Designing a minibinder for a Bacteroidales polymerase beta nucleotidyltransferase domain-containing protein

Target sequence: MDKEQAIKLAQRYKAVVAERLPLKALYLYGSYSKGNHTEDSDIDIAVVVERMSDNYFEDTPLLWKLKRKVSNLIEPVLLTEDTNNPLYADILKTGILI

Starting binder: MSRKEKLKKAIKRLRKVALKFGFKWIIIIASYKDEPPFLAVNAKTGEIYLFKTYKEAKKLAKKFGNYFFSVLPLQ

A model of the two together, with the target as the first chain:
Amino acid sequence: MDKEQAIKLAQRYKAVVAERLPLKALYLYGSYSKGNHTEDSDIDIAVVVERMSDNYFEDTPLLWKLKRKVSNLIEPVLLTEDTNNPLYADILKTGILI
Amino acid sequence: MSRKEKLKKAIKRLRKVALKFGFKWIIIIASYKDEPPFLAVNAKTGEIYLFKTYKEAKKLAKKFGNYFFSVLPLQ
Repeated sequence: MDKEQAIKLAQRYKAVVAERLPLKALYLYGSYSKGNHTEDSDIDIAVVVERMSDNYFEDTPLLWKLKRKVSNLIEPVLLTEDTNNPLYADILKTGILI
Repeated sequence: MSRKEKLKKAIKRLRKVALKFGFKWIIIIASYKDEPPFLAVNAKTGEIYLFKTYKEAKKLAKKFGNYFFSVLPLQ
């Protein structure tokens, strides 16, 4: 799968997620954003919300359920906009805003 | 107390303590049957898996394949 196809899948996933969570931003990151992906690479997606809900532990399983409507290669992570979180900081530098 | 409430309280307690020591990630086992998830623990020690980085948590979670293991931030 090439980068353009991964972006299209991320766009579809964004639409599905936006109906279920208070989505602030969604990024494609990892190998597809860096251009070193293989045929079997995960589609790494950061789902950014403004603030974690009191039951946010149910949001991550929901994200995994929703990927089945789009692609099983999608690997979601739930984040807030915390630049002190090294994963989020890396995504701001190298990720593709969807 | 329901399993959902037990998990909510466990995460709240872990967040308060674990973040002070730099642990930011846990693994939960998610159900497709709309049941609340539960914490992944080391079966040998009974200890909850805690990780300082997402990469470490993801690496362990991937060892169990695509079974309903979710990497969850503590913050």

Every structure and binding outcome here is computed, not measured.

In the binder, first-strand Trp25 rests against the target's Val77, Leu79 and Leu87. On the second strand, Phe68 has no steady partner, while Pro73 touches and backbone-bonds to target Tyr56. Does Trp25→Tyr/Phe68→Asp/Pro73→Phe improve predicted affinity?

Result: Yes, it improves, and this becomes the running best. The binder shifts. Tyr25 hydrogen-bonds to target Asn85 and the Leu87 backbone, Asp68 meets target Trp64 and forms a salt bridge with Arg68, and Phe73 lies against target Asn84, Asn85 and Pro86. Any of the three could contribute.

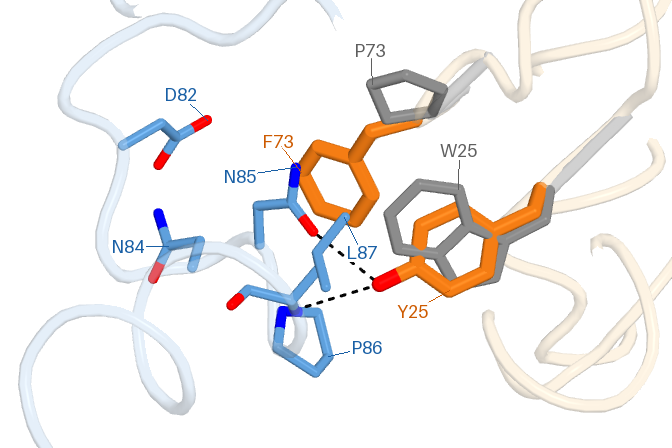
Pro73→Phe and Trp25→Tyr near target Asn84 to Leu87, old binder laid onto the new pose, with old side chains gray, new ones orange and target residues blue. Only one of the repeated predictions is pictured each time, with dashes for its possible hydrogen bonds; some don't hold up in repeat predictions, and the text doesn't count them.

The binder's first-helix Lys8 touches target Phe57 and bonds to the Asp54 backbone, Ser70 touches target Thr60, and Phe73 covers target Asn84 to Pro86. Is Lys8→Phe/Ser70→His/Phe73→Gln predicted to beat the running best?

Result: No, it is a large step backward. No reliable pose emerges, and the three effects cannot be separated.

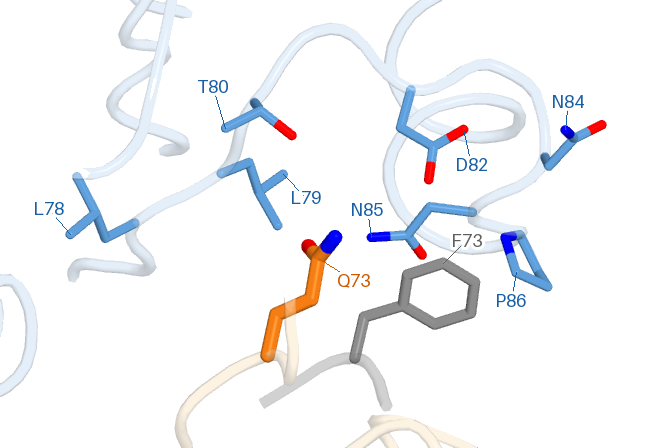
Phe73→Gln near target Asn84, Asn85 and Pro86.

The binder's first-strand Ile28 leans on target Phe57. Would predicted binding suffer with Ile28→Leu?

Result: No, it holds steady, and the running best stays. Leucine keeps the contact, as suits a similarly sized hydrophobic side chain.

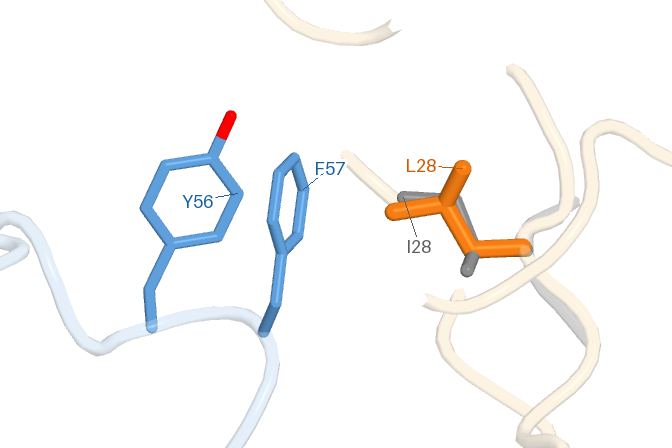
Ile28→Leu beside target Tyr56 and Phe57.

Lys33, in a binder loop, has no lasting target contact. What happens to predicted binding with Lys33→Pro?

Result: It is roughly unchanged, and the replacement is set aside. Proline finds no partner either, and binder Lys8 loses its bond to target Asp54.

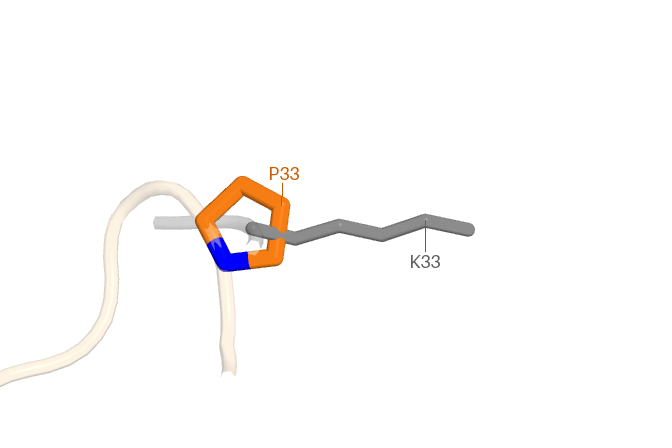
Lys33→Pro, with no target residue close enough to draw.

The binder's second-strand Phe69 touches target Trp64 and Glu75, with a backbone hydrogen bond to Trp64. Does Phe69→Val raise predicted affinity?

Result: No, it drops, so Phe69 stays. Valine only grazes Trp64, and the bond and the Glu75 contact disappear. It is probably too short to span the site.

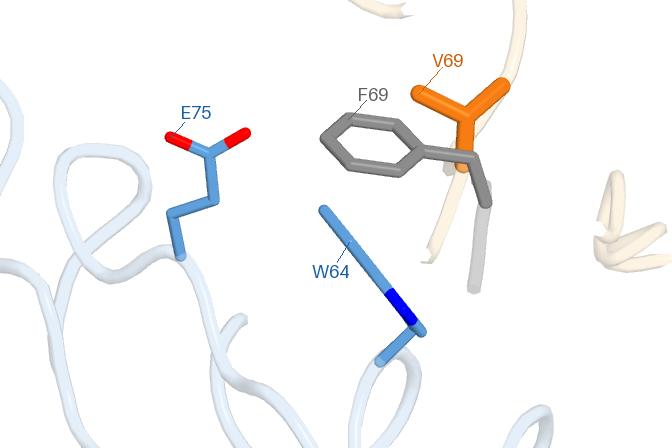
Phe69→Val beside target Trp64 and Glu75.

Binder Lys8 and Ile11 both touch target Phe57, while second-helix Lys62 forms salt bridges with target Asp42 and Glu75. Is Lys8→Gln/Ile11→Arg/Lys62→Ser a predicted improvement?

Result: No, it is far worse, with no dependable pose. Charging a hydrophobic contact and removing salt bridges could both hurt, but neither is tested alone.

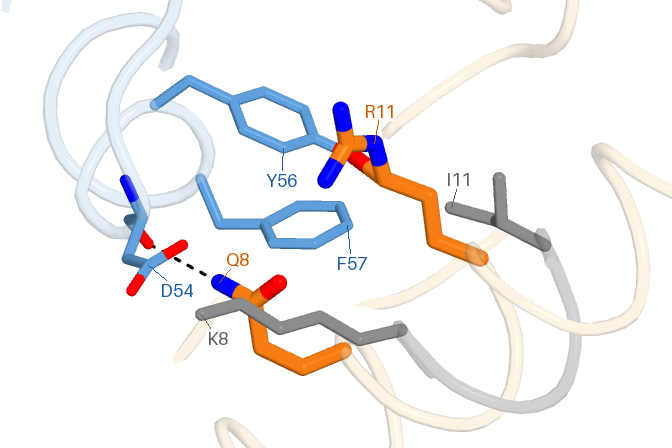
Lys8→Gln and Ile11→Arg near target Asp54, Tyr56 and Phe57.

In the binder's loops, Lys24 touches target Pro86 and Tyr32 has no steady partner, while Phe69 spans target Trp64 and Glu75. Would Lys24→Ala/Tyr32→Trp/Phe69→Glu harm predicted binding?

Result: Yes, badly, and no convincing complex forms. Glutamate might be repelled by target Glu75, though the other replacements may share responsibility.

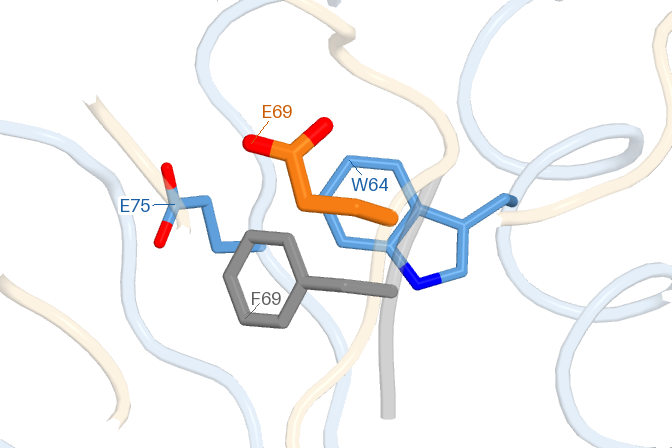
Phe69→Glu beside target Trp64 and Glu75.

Binder Lys33 lacks a partner, loop residue Pro37 touches target Phe57, and second-strand Leu72 touches target Tyr56. How does predicted binding respond to Lys33→Pro/Pro37→Leu/Leu72→Met?

Result: It improves, and all three carry forward. Leu37 reaches target Phe57, Pro61 and Trp64, Met72 keeps the Tyr56 contact, and Pro33 brushes target Arg68. Binder Asp68 also gains a salt bridge with target Lys67. Since Pro33 alone was neutral, leucine's wider hydrophobic coverage is a plausible cause, though it is not isolated.

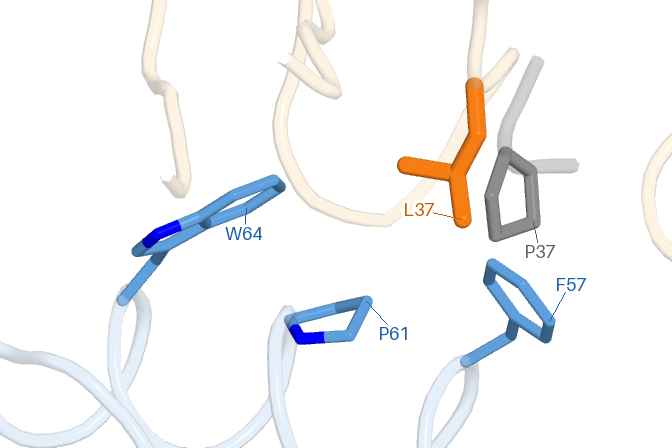
Pro37→Leu beside target Phe57, Pro61 and Trp64.

Binder Tyr25 hydrogen-bonds to target Asn85 and the Leu87 backbone. Does Tyr25→Leu increase predicted affinity?

Result: No, it falls sharply, so Tyr25 stays. The binder sits differently, and leucine makes no lasting contact. It lacks tyrosine's reach and hydroxyl, which probably anchor this edge.

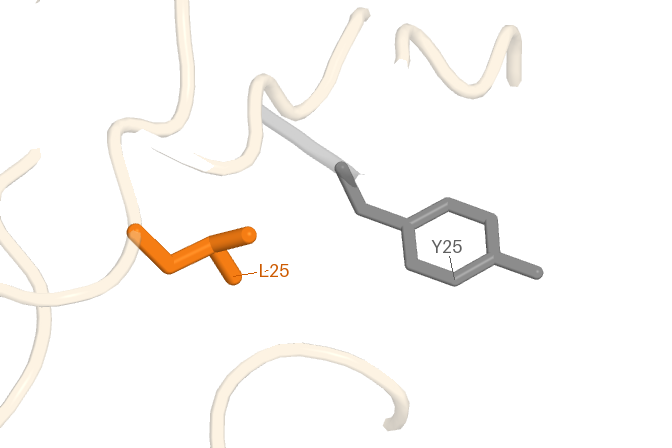
Tyr25→Leu, old binder laid onto the new pose, with no target residue close enough to draw.

Binder Phe73 lies across target Asn84, Asn85 and Pro86. Is Phe73→Thr predicted to improve on the running best?

Result: No, it is a major setback, without a trustworthy pose. This single replacement shows that Phe73 matters here, probably because its broad ring covers the proline and neighbouring amides as threonine cannot.

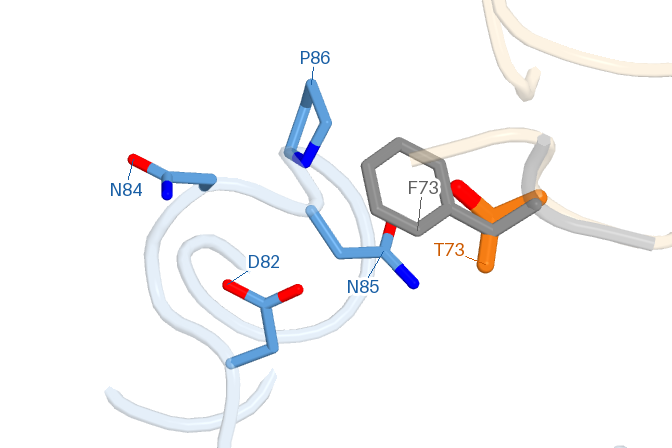
Phe73→Thr laid onto the earlier pose, near target Asn84, Asn85 and Pro86.

In the running best, second-strand Ser70 hydrogen-bonds to target Tyr56. Would predicted binding suffer with Ser70→Thr?

Result: No, it actually improves, and Thr70 is kept. The bond gives way to contacts with target Thr60 and Trp64. Threonine's extra methyl group probably fills a small gap, and its branched shape suits a strand.

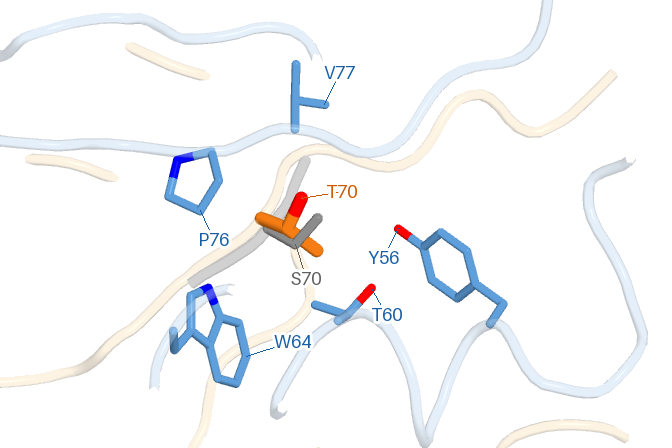
Ser70→Thr near target Tyr56, Thr60 and Trp64.

Binder Ile11 touches target Phe57, Phe69 contacts target Trp64 and Glu75, and Phe73 covers target Asn84 to Pro86. What does Ile11→Arg/Phe69→Met/Phe73→Asn do to predicted binding?

Result: It gets much weaker, and the pose becomes uncertain. Both phenylalanines have proved sensitive individually, so losing their rings may suffice, whatever arginine does.

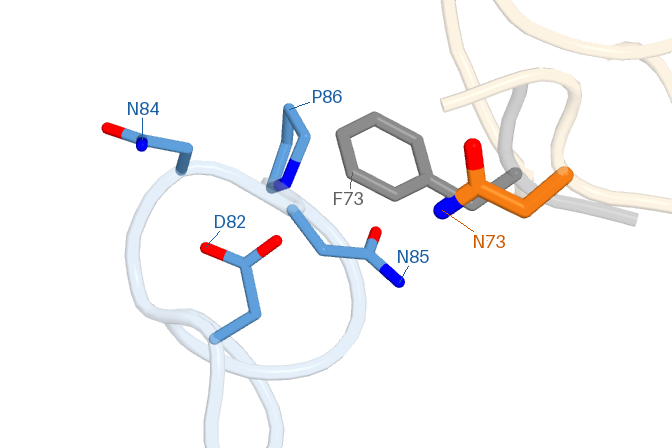
Phe73→Asn laid onto the earlier pose, near target Asn84, Asn85 and Pro86.

Lys55, on the binder's second helix, has no steady target partner. Does Lys55→Glu improve predicted affinity?

Result: No, it is steady, and Lys55 stays. Glutamate makes no lasting contact either, which probably explains why reversing the charge matters so little.

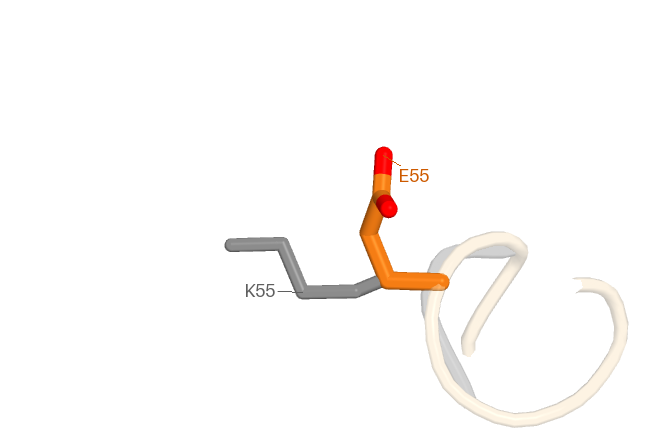
Lys55→Glu, with no target residue close enough to draw.

The binder's first-helix Leu7 touches target Phe57, Leu37 spans target Phe57, Pro61 and Trp64, and Phe73 covers target Asn84 to Pro86. Is Leu7→Ile/Leu37→Phe/Phe73→Lys expected to surpass the running best?

Result: No, it falls far behind, with no credible pose. Losing Phe73 could explain this, so little is learned about the other two replacements.

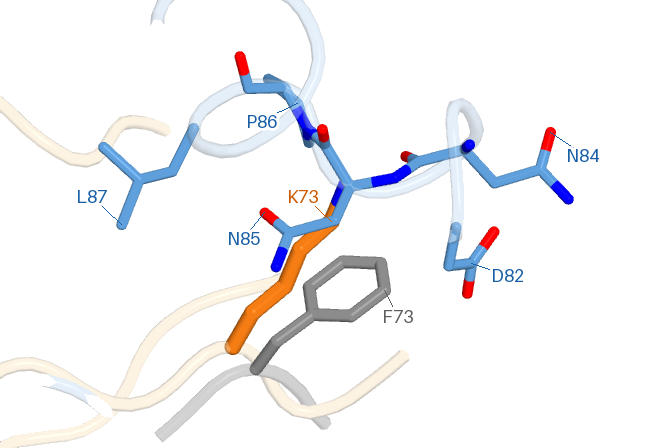
Phe73→Lys laid onto the earlier pose, near target Asn84 to Leu87.

The binder's loop residue Tyr32 makes no steady target contact. Would Tyr32→Ser weaken predicted binding?

Result: No, it improves, giving a new running best. Serine has no partner itself, but neighbouring Pro33 now lies against target Pro61, Trp64 and Lys65. Removing the bulky ring may let the loop settle closer, outweighing losses that include the salt bridge to target Lys67.

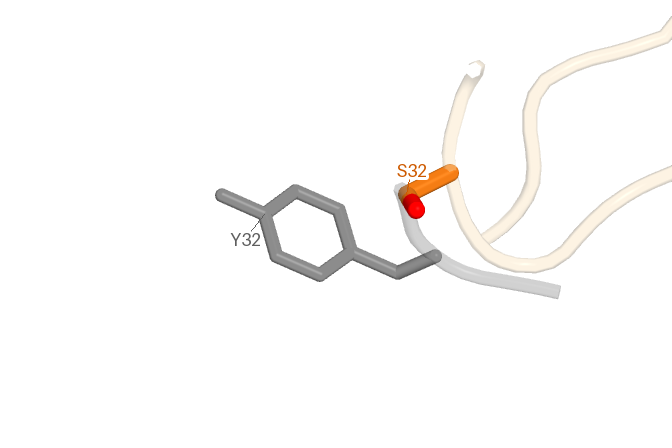
Tyr32→Ser, with no target residue close enough to draw.

Binder Tyr25 still bonds to target Asn85 and Leu87. What happens to predicted binding with Tyr25→Ser?

Result: It gets far weaker, and no reliable pose remains. Serine keeps a hydroxyl but probably cannot reach those partners. Together with the leucine design, this suggests a long aromatic side chain is needed.

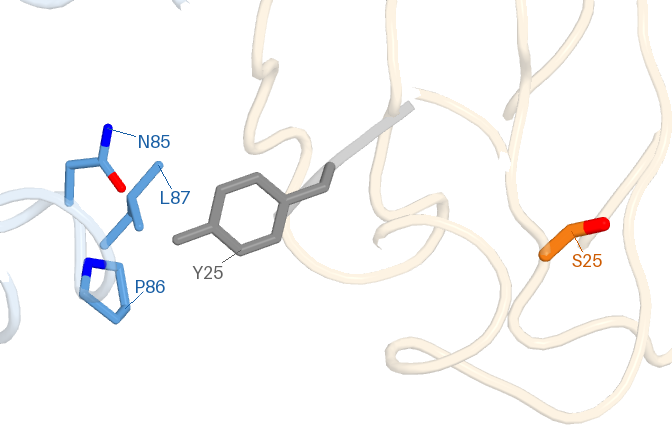
Tyr25→Ser laid onto the earlier pose, near target Asn85, Pro86 and Leu87.

Binder Lys24 and Phe73 both touch target Pro86, while second-helix Lys58 forms salt bridges with target Asp44 and Glu75. Does Lys24→Leu/Lys58→Glu/Phe73→Met raise predicted affinity?

Result: No, it drops steeply, leaving no dependable pose. Glutamate would face two acidic residues, but the ring at 73 is also gone, so the cause is unresolved.

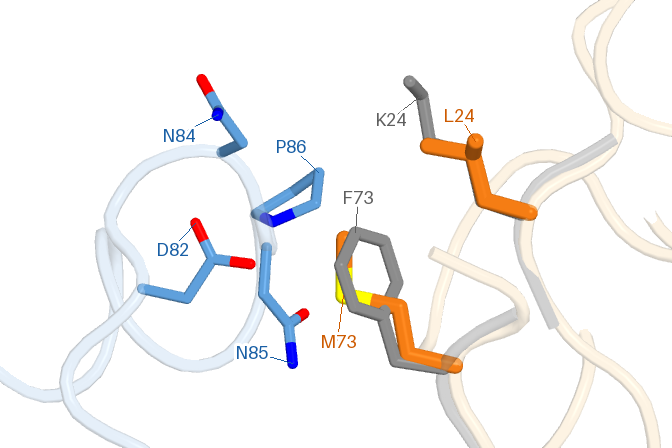
Phe73→Met and Lys24→Leu laid onto the earlier pose, near target Asn84, Asn85 and Pro86.

Binder Lys8 now touches only target Phe57. Is Lys8→Leu a predicted improvement on the running best?

Result: No, they are roughly equal, and Lys8 stays. Leucine keeps the contact, suggesting that lysine's carbon chain matters more here than its charge.

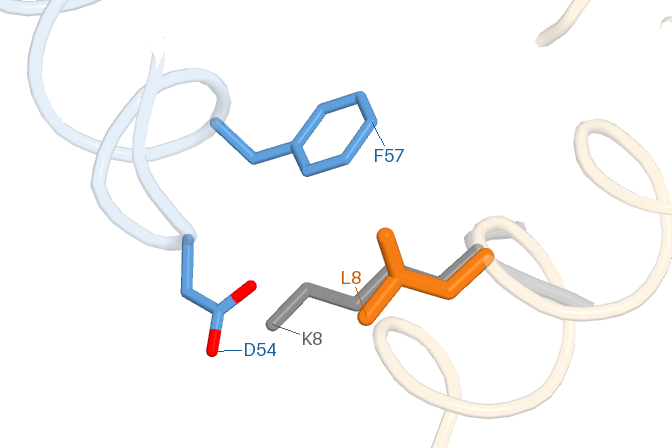
Lys8→Leu near target Asp54 and Phe57.

The overall best carries Trp25→Tyr/Tyr32→Ser/Lys33→Pro/Pro37→Leu/Phe68→Asp/Ser70→Thr/Leu72→Met/Pro73→Phe. It has a confidently modelled interface and is predicted to bind far better than the starting design.

Its sequence: MSRKEKLKKAIKRLRKVALKFGFKYIIIIASSPDEPLFLAVNAKTGEIYLFKTYKEAKKLAKKFGNYDFTVMFLQ

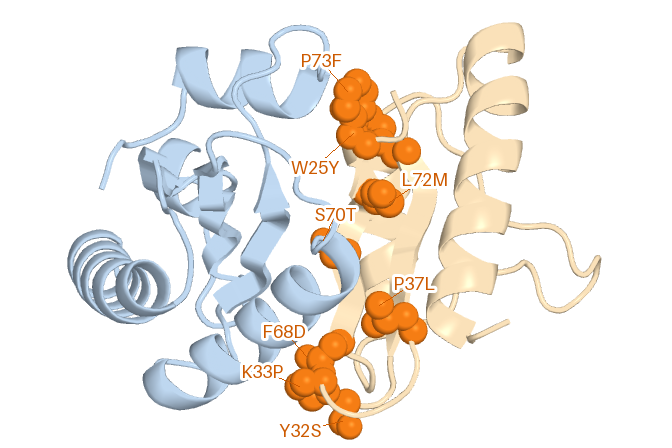
The whole final complex, target pale blue and binder pale orange, with side chains that differ from the start as orange spheres.

The predictions favor two aromatic binder residues at the target's Asn84 to Leu87 stretch: Tyr25 for hydrogen bonds and Phe73 for broad contact. Along the target helix bearing Tyr56, Phe57, Thr60, Pro61 and Trp64, they favor largely nonpolar coverage from binder Leu7, Ile11, Ile28, Pro33, Leu37, Phe69, Thr70 and Met72, helped by a small residue at 32.

The modelled interface also pairs opposite charges, though none is tested alone: binder Lys58 and Lys62 face target Asp44, Glu75 and Asp42, binder Lys4 meets target Glu58, and binder Asp34 and Asp68 meet target Lys65 and Arg68. Binder positions 8 and 28 tolerate leucine, and 55 tolerates a charge reversal. Above all, the predictions argue against trading the rings at binder positions 25, 69 and 73 for smaller, nonaromatic side chains.